Substitutions in an antibody Fv against a HEAT repeat protein

The target is a HEAT repeat domain-containing protein from Chloroflexota, possibly a single domain of it: MMTDNVNKLEYLLKQLNHVITSMRYSAARALGEYGDPAAIEPLLQTLKNDPVPAVRDAARIALLELGVDPTFAD

The starting Fv, with VH and VL each numbered sequentially: VH: QVQLQQSGPGLVKPSQTLSLTCAISGDSVSNIYLSWNWIRQSPSRGLEWLGRIYYSSSWNNDYALSVKSRITINPDTSKNQFSLQLNSVTPEDTAVYYCARGSSSISSFFFIWGQGTLVTVSS VL: DIQMTQSPSSLSASVGDRVTITCRASQTVGDAFAWYQQKPGKAPKLLIYAVDRLKSGVPSRFSGSGSGTDFTLTISSLQPEDFATYYCQQSASPTTFGQGTKVEIK

In silico complex, binder last:
């Protein structure tokens, strides 16, 4: 299924824009755990723009896991 | 995955310059959200943060007061590396030196470390 | 600079014990506080950041608490792989670390 790093990262980044809230939440958390800095800009956009507070908080936690100051989204 | 690989000589004579390099894979030294740090550890002094470099509009350095007069940290964007130079070393500079990735903001935690390089300062 | 003082400097404990390590900052550091684990010959490894957030992959037996100047790392049930030296860190000003707490098996 998703057996290489490029495919896994691309999958999670796509799910970050999913119509279903729980999918966006899970994708944000998984991106933080995955640890690829390519997720930084997409997570900042989610933190700034997602309509659901739980998803914004997941993006904040993921950014912290990537070692990034979430206030960059301000 | 992001990795930091250190290189440089393990023996330096007193009064000479200690020079180390940290190569970055899986990230960019010019990533505006991150900072590139040097930290050393000795039995007598424990863990000491020495300084960092990061890119925000231009290259920025912050250095610990204890070494500010002797330290230089430079980027090398073409090799995706950053370096440490510490001038006029004495035996008290003997330590394991680590590079580490942090945040480019004021508050920084170190999620990724290089493997460490023991540098002995001795005649 | 903000001084970080850990207690105790060393301790001996048995597998299964609850272990508590404290760290006191000379001034308030807010949430800019972390705990690291270091084993001999290895770089420090981040365990807990922002006072109480477990880094991904760290076992849930580790927890952090505290505020202001007083912080605590707790290992709820010590395991053989938890032999290490633990360091606290503040980053409210230029980073400083505690002197370390060495955890040894009885």
């Amino acid at each position: 299924m998703m057996t290489d790093n490029v495919n896994k990262l691309e999958y999670l980044l796509k799910q970050l824009n999913h119509v279903i809230t729980s999918m966006r939440y899970s994708a944000a958390r998984a991106l933080g755990e995955y640890g690829d800095p390519a997720a930084i800009e997409p997570l900042l956009q989610t933190l700034k723009n997602d309509p659901v507070p739980a998803v914004r908080d997941a993006a904040r936690i993921a950014l912290l896991e990537l070692g990034v100051d979430p206030t960059f989204a301000d | 995955q992001v990795q930091l690989q250190q290189s440089g000589p393990g023996l330096v004579k007193p009064s000479q310059t200690l020079s180390l390099t940290c190569a970055i894979s899986g990230d960019s030294v010019s990533n505006i959200y991150l900072s590139w740090n040097w930290i050393r550890q000795s039995p007598s002094r424990g863990l000491e943060w020495l300084g960092r470099i990061y890119y925000s509009s231009s290259w920025n350095n912050d250095y610990a007061l204890s070494v500010k007069s002797r330290i230089t940290i430079n980027p090398d964007t073409s090799k995706n590396q950053f370096s440490l130079q510490l001038n006029s070393v004495t035996p008290e500079d003997t330590a394991v030196y680590y590079c580490a990735r942090g945040s480019s903001s004021i508050s920084s935690f170190f999620f990724i470390w290089g493997q460490g390089t023991l540098v002995t300062v001795s005649s | 600079d903000i001084q970080m003082t850990q207690s105790p400097s060393s301790l001996s404990a048995s597998v299964g014990d609850r272990v508590t390590i404290t760290c006191r900052a000379s001034q308030t550091v807010g949430d800019a506080f972390a705990w690291y684990q270091q084993k001999p010959g290895k770089a420090p490894k981040l365990l807990i950041y922002a006072v109480d957030r477990l880094k991904s992959g760290v076992p849930s037996r580790f927890s952090g608490s505290g505020s202001g100047t007083d912080f605590t790392l707790t290992i709820s049930s010590l395991q053989p792989e938890d032999f290490a030296t633990y360091y606290c860190q503040q980053s409210a000003s230029p980073t400083t670390f505690g002197q370390g707490t060495k955890v040894e098996i009885k």

All structures here are computed, and each substitution's effect is inferred from a predicted interface rather than measured.

Step 1. VH Leu34, in CDR-H1, only grazes target Ile40 and Leu66 to Val68, while framework VL Tyr49 rests on target Leu64 and Glu65 and hydrogen-bonds to the latter. Do VH L34H and VL Y49L make the binder stickier? Result: Yes, predicted stickier, and this becomes the parent. VH His34 hydrogen-bonds to the target Leu66 backbone and lies against Gly67. VL Leu49 keeps only Leu64, but VL Ser56 gains a hydrogen bond to target Glu65 and VL Arg53 a salt bridge to target Asp57. These polar links may explain the gain, though neither substitution is tested alone.

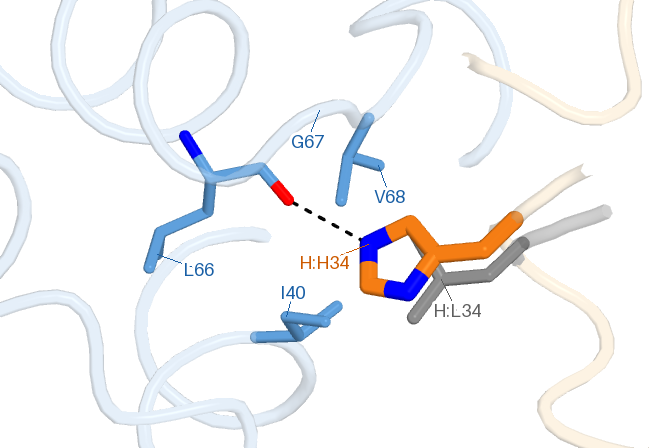
VH L34H near target Ile40, Leu66, Gly67 and Val68, with the old side chain gray, the new one orange and target residues blue. Each close-up shows one of several predicted models, with close polar atoms joined by dashes; the description keeps to bonds found in a majority of the models.

Step 2. VH Asp27 leans on target Pro37. In CDR-H3, VH Gly102 skims target Gly67, and VH Ser105 hydrogen-bonds to target Asp69. Do VH D27Y, G102S and S105R favour or disfavour binding? Result: They strongly disfavour predicted binding, so the parent stays. No reliable pose emerges. All three add bulk, but there are no contacts to show which is responsible.

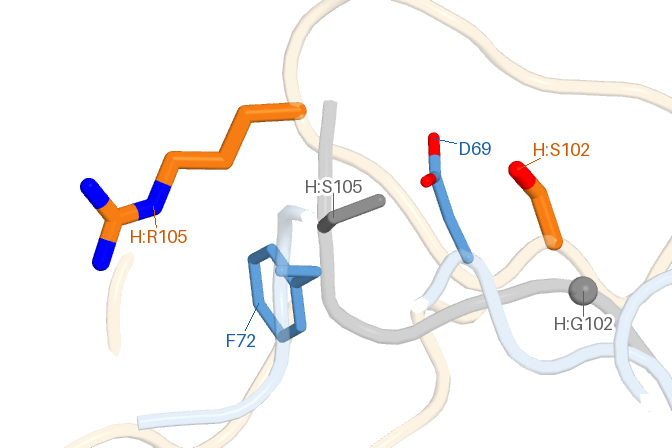
VH S105R and G102S, with target Asp69 and Phe72.

Step 3. VH Ser103 sits lightly against the target loop from Gly67 to Asp69. Tighter or looser binding after VH S103R? Result: Much looser in the prediction, with no dependable placement, and it is dropped. An acidic neighbour might seem to invite arginine, but there is probably too little room for it here.

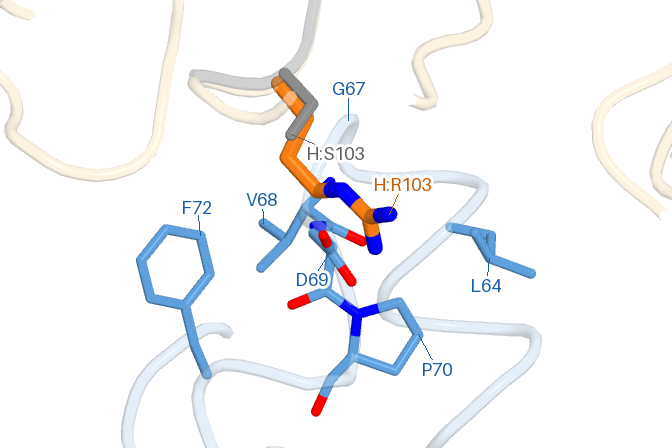
VH S103R laid onto the parent's pose, with target Leu64, Gly67, Val68, Asp69, Pro70 and Phe72.

Step 4. VH Ser56, in CDR-H2, has no steady target contact, while VH Ser105 hydrogen-bonds to target Asp69. Good or bad for binding: VH S56K with S105G? Result: Neither, as computed, and the parent stays. VH Lys56 reaches target Phe72. VH Gly105 loses the hydrogen bond, but the VH Ile106 backbone makes one to Asp69, and VH Ser103 settles against target Val68 and Asp69. The gains may simply offset the loss.

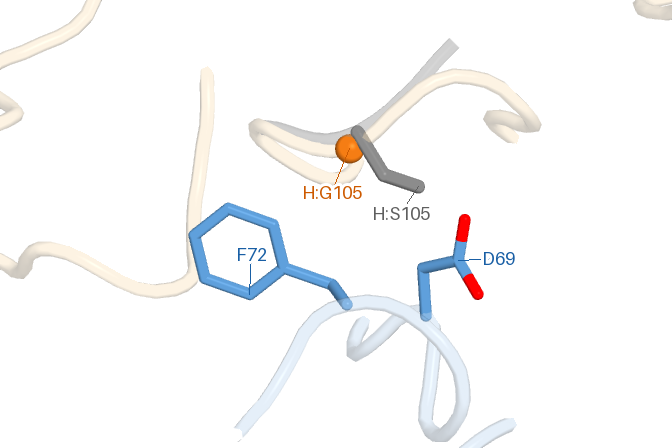
VH S105G, with target Asp69 and Phe72.

Step 5. VH Ser104 brushes target Phe72, and VH Ser56 has no regular partner. Which direction does binding move with VH S56K and S104P? Result: Sharply downward in the prediction, and both are dropped. Both new side chains meet Phe72, while VH Tyr33 loses that ring and touches target Ala73. Disturbing the tyrosine's packing may cost more than the new contacts return.

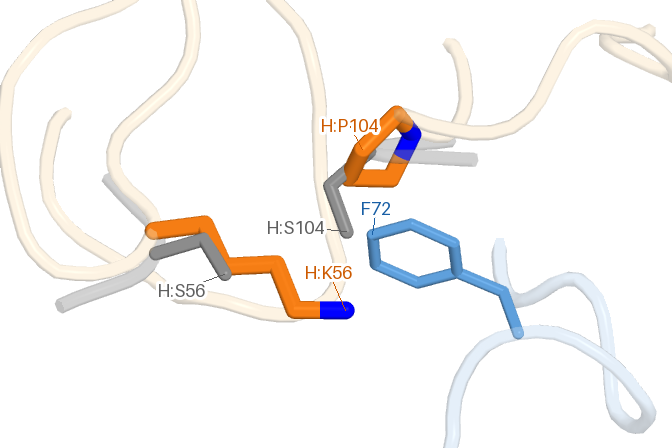
VH S104P and S56K, with target Phe72.

Step 6. The parent still has VH Ser104 at the edge of target Phe72. Does VH S104P alone make the binder stickier? Result: No, it is predicted to be far less sticky and is not kept. The proline finds no steady contact, and VL Arg53 ends up near the like-charged target Arg60. Proline restricts the backbone, perhaps unhelpfully in this version of CDR-H3. The loss evidently does not require VH Lys56.

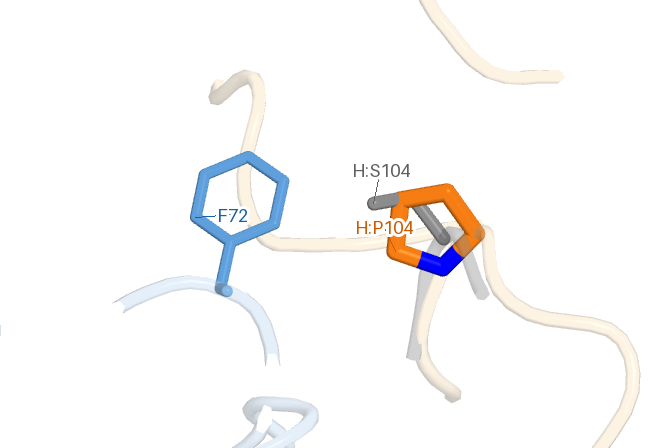
VH S104P, with target Phe72.

Step 7. VH Asp27 touches target Pro37, VH Phe111 covers target Leu64 and Glu65, and VL Leu49 also meets Leu64. Do VH D27A, VH F111Y and VL L49N favour or disfavour binding? Result: They disfavour modelled binding, and the parent stays. VH Tyr111 keeps the same partners, but VH Ala27 and VL Asn49 hardly reach theirs. VH Arg101 gains a hydrogen bond to the target Glu65 backbone, while VL Arg53 approaches target Arg60. Thinner packing and charge repulsion could both contribute.

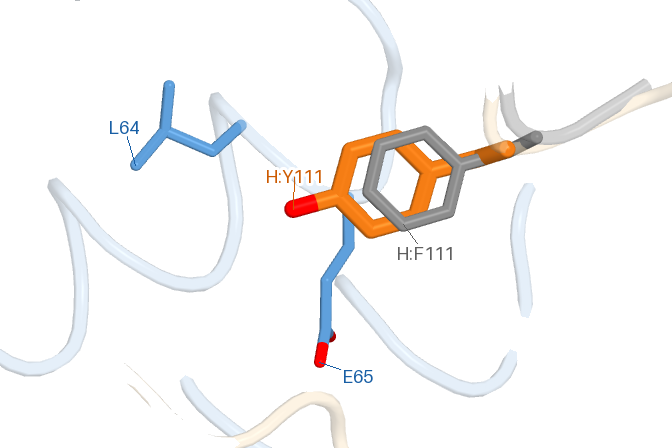
VH F111Y, with target Leu64 and Glu65.

Step 8. VH His34 hydrogen-bonds to the target Leu66 backbone. VL Ser56, in CDR-L2, touches target Glu33 and bonds to Glu65 through both backbone and side chain. Tighter or looser after VH H34L and VL S56K? Result: Predicted much looser, so neither is kept. VL Lys56 forms a salt bridge with Glu33, but those hydrogen bonds to Leu66 and Glu65 disappear, as does the bridge from VL Arg53 to target Asp57. The new charge pair apparently cannot replace that network.

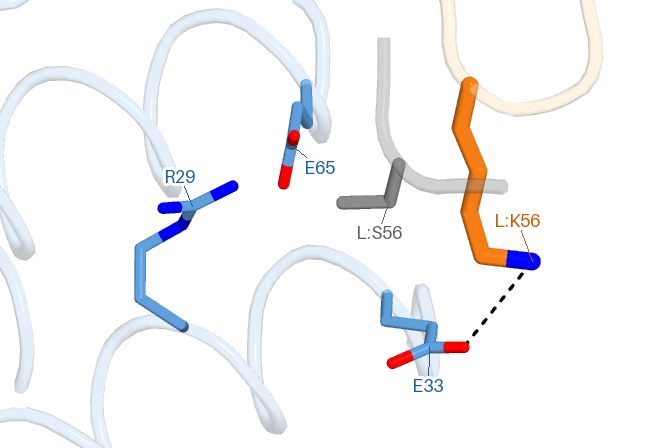
VL S56K, with target Arg29, Glu33 and Glu65.

Step 9. VH Ser105 lies against target Asp69 and hydrogen-bonds to it. Good or bad for binding: VH S105R alone? Result: Very good, by prediction, and this is the new parent. The arginine stretches along target Asp69 and Phe72 and hydrogen-bonds to both the backbone and side chain of Thr71. No salt bridge to Asp69 appears, so reach and hydrogen bonding are the likely benefits. The loss in step 2 therefore seems to involve VH D27Y, G102S or their combination with arginine.

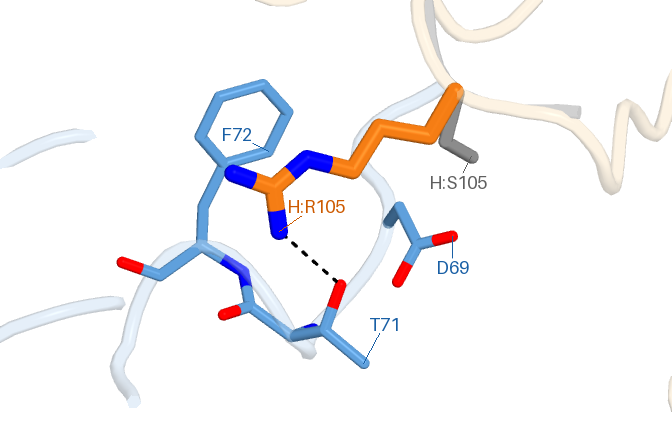
VH S105R, with target Asp69, Thr71 and Phe72.

Step 10. VH Tyr33 nestles among target Ile40, Glu41, Leu44, Val68 and Phe72, hydrogen-bonding to Glu41. Which direction does binding move with VH Y33Q? Result: Steeply downward, as modelled, with no trustworthy pose, and tyrosine stays. Glutamine can hydrogen-bond too, but it probably cannot stand in for a broad ring on this largely hydrophobic patch.

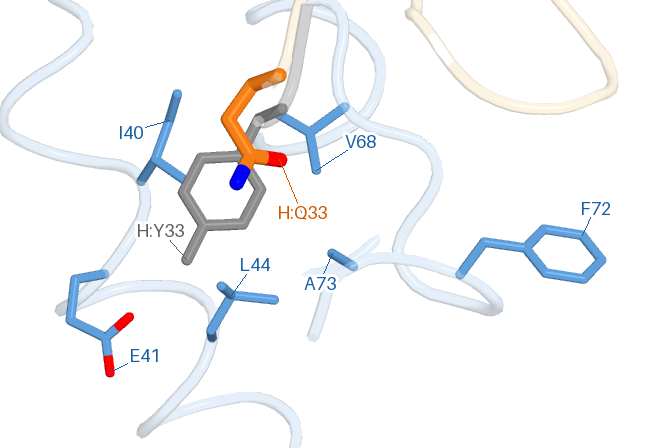
VH Y33Q, with target Ile40, Glu41, Leu44, Val68, Phe72 and Ala73.

Step 11. VH Ser104 and Ser107 just skim target Phe72 and Asp69 respectively, and VH Phe111 rests on target Leu64 and Glu65. Do VH S104P, S107A and F111N make the binder stickier? Result: Yes, predicted stickier, and all three enter the parent. VH Pro104 meets Phe72, the backbones of VH Ile106 and Ala107 hydrogen-bond to Asp69, and VH Asn111 bonds to the Glu65 backbone. VL Leu49 and Lys55 also close onto Glu65. The proline that hurt in steps 5 and 6 now has different neighbours, including VH Arg105, so its effect probably depends on the surrounding loop. No single substitution can take the credit.

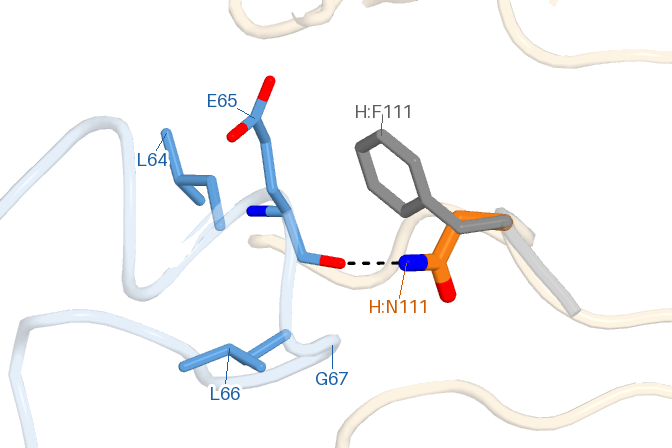
VH F111N, with target Leu64, Glu65, Leu66 and Gly67.

Step 12. VH His34 and Arg101 both hydrogen-bond to the target Leu66 backbone, and VH Ala107 sits against target Asp69. Do VH H34Y, R101F and A107Y favour or disfavour binding? Result: They heavily disfavour computed binding and are discarded. VH Tyr34 keeps its hydrogen bond, and VH Tyr107 spreads to target Leu64, Pro70 and Thr71. However, VH Phe101 cannot bond to Leu66, and VH Ser103 loses a hydrogen bond to the Asp69 backbone. The extra aromatic contact seems a poor trade for these links.

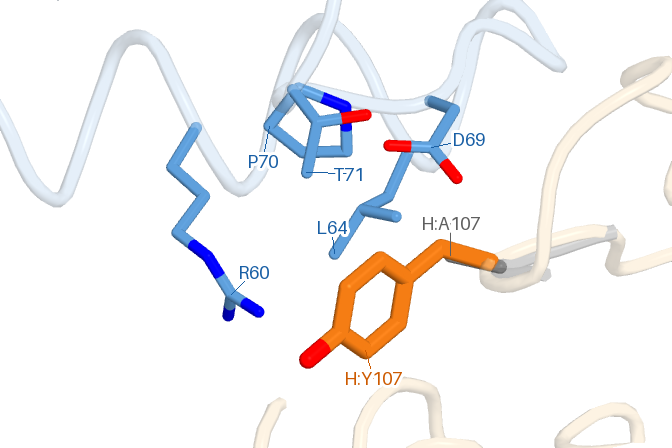
VH A107Y, with target Arg60, Leu64, Asp69, Pro70 and Thr71.

Step 13. VH Gly26 grazes target Pro37, VH Arg101 bonds to the target Leu66 backbone, and VH Phe109 leans on target Leu64. Tighter or looser after VH G26D, R101Y and F109L? Result: Far looser by prediction, without a credible pose, so the parent stays. Losing the arginine is a suspect shared with step 12, but neither step isolates it.

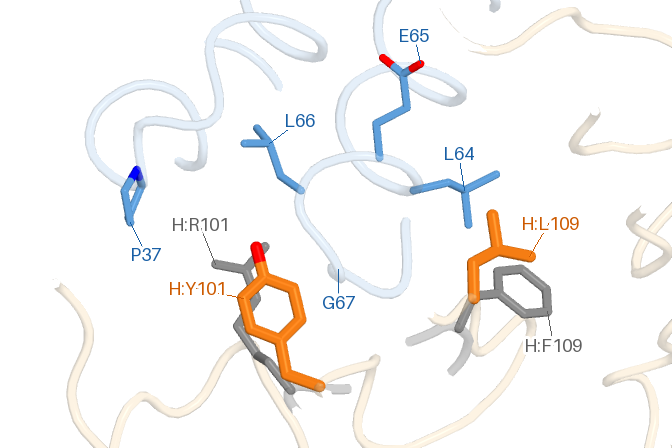
VH R101Y and F109L, with target Pro37, Leu64, Glu65, Leu66 and Gly67.

Step 14. VH Tyr33 covers the patch around target Ile40 and Leu44, and both it and VH Pro104 touch target Phe72. Good or bad for binding: VH Y33S with P104R? Result: Very bad, as predicted, and both are dropped. The Fv has no convincing placement. Given step 10, removing the ring could be enough, leaving the arginine's own effect unknown.

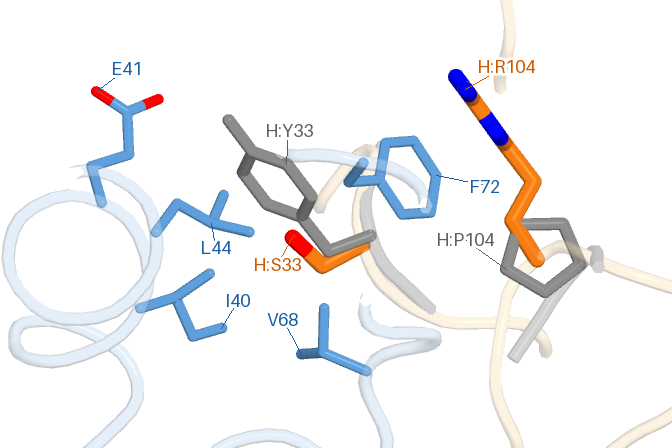
VH Y33S and P104R laid onto the parent's pose, with target Ile40, Glu41, Leu44, Val68 and Phe72.

Step 15. VH Phe109 rests on target Leu64, which VL Ala50 hardly reaches. Which direction does binding move with VH F109V and VL A50I? Result: Far downward in the prediction, and the parent stays. Both new side chains contact Leu64, VL Ile50 also meets target Arg60, and VL Ser56 bonds to target Arg29. Yet VH Ala107 loses its hold on target Asp69. Redistributing bulk around Leu64 may shift CDR-H3 out of position.

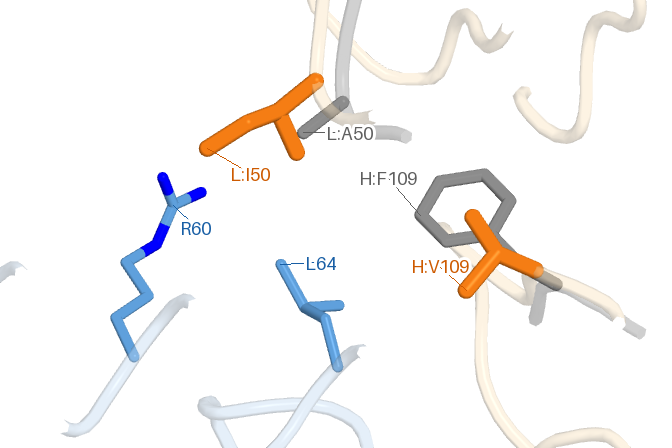
VL A50I and VH F109V, with target Arg60 and Leu64.

Step 16. VH Arg105 hydrogen-bonds to target Thr71, and the VH Ala107 backbone to target Asp69. Do VH R105I and A107P make the binder stickier? Result: No, predicted far less sticky, with no reliable pose, and neither is kept. Isoleucine has no polar tip and proline no backbone NH, so both links are probably lost.

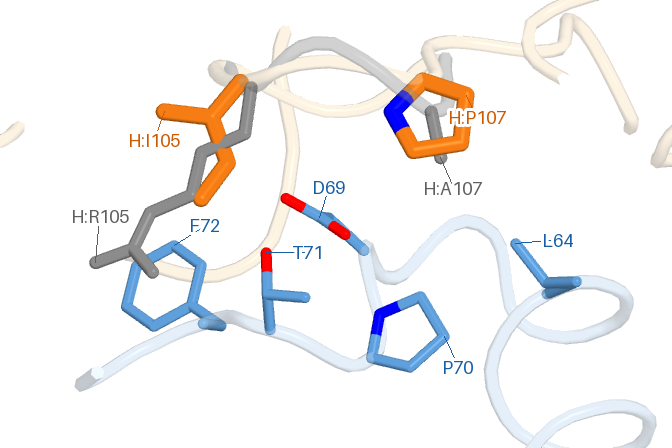
VH R105I and A107P, with target Leu64, Asp69, Pro70, Thr71 and Phe72.

Step 17. VH Arg105 lies along target Asp69 and Phe72 while bonding to Thr71. Does VH R105G favour or disfavour binding? Result: It strongly disfavours predicted binding, and arginine stays. Glycine scarcely touches the target, and VH Tyr33 slips from target Phe72 to Ala73. This fits step 4, where glycine replaced only a serine: neither short residue seems to supply what arginine does.

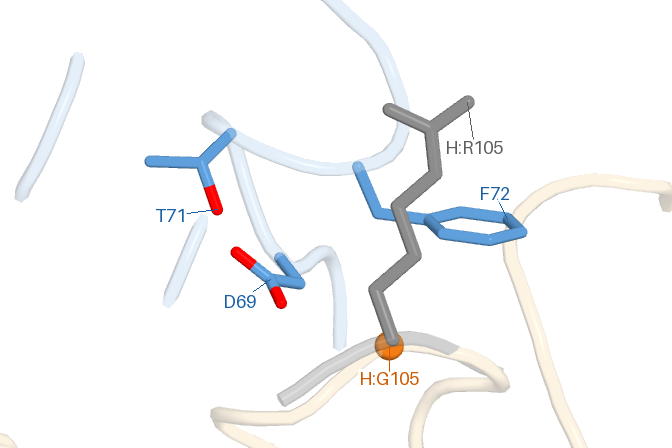
VH R105G, with target Asp69, Thr71 and Phe72.

The best design overall comes from step 11 and carries VH L34H, S104P, S105R, S107A and F111N with VL Y49L. It has a confidently modelled interface and is predicted to bind far better than the start.

Its sequence is: VH: QVQLQQSGPGLVKPSQTLSLTCAISGDSVSNIYHSWNWIRQSPSRGLEWLGRIYYSSSWNNDYALSVKSRITINPDTSKNQFSLQLNSVTPEDTAVYYCARGSPRIASFFNIWGQGTLVTVSS VL: DIQMTQSPSSLSASVGDRVTITCRASQTVGDAFAWYQQKPGKAPKLLILAVDRLKSGVPSRFSGSGSGTDFTLTISSLQPEDFATYYCQQSASPTTFGQGTKVEIK

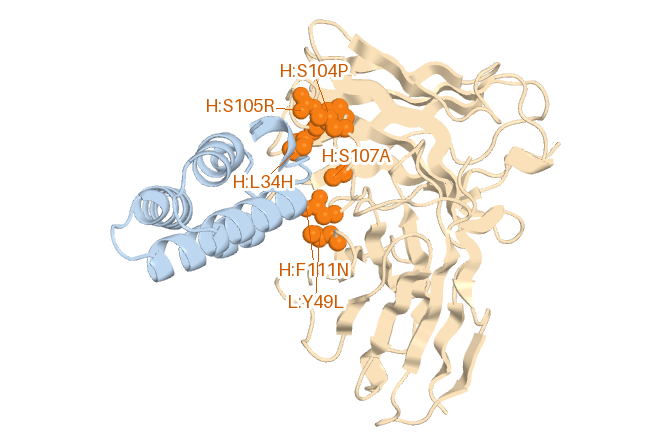
The whole final complex, with the target pale blue, the binder pale orange and side chains that differ from the start as orange spheres.

For this target, the predictions most clearly favour tyrosine at VH 33, covering the hydrophobic patch and bonding to target Glu41, and arginine at VH 105, reaching target Thr71 and Phe72. Single substitutions support both.

They also favour hydrogen bonds along target Glu65 to Asp69, though this evidence comes mostly from combined changes. VH His34, Arg101, Ser103 and Asn111 bond to the target's backbone there, the backbones of VH Ile106 and Ala107 engage Asp69, and VL Ser56 holds Glu65. Alongside them, hydrophobic VH Phe109 and VL Leu49 cover target Leu64, and VL Arg53 pairs with target Asp57.

The predictions argue against smaller polar residues at VH 33, arginine at VH 103, and trading hydrogen bonds for aromatic bulk or a lone salt bridge. Proline at VH 104 is favoured only together with the other CDR-H3 substitutions of the final design.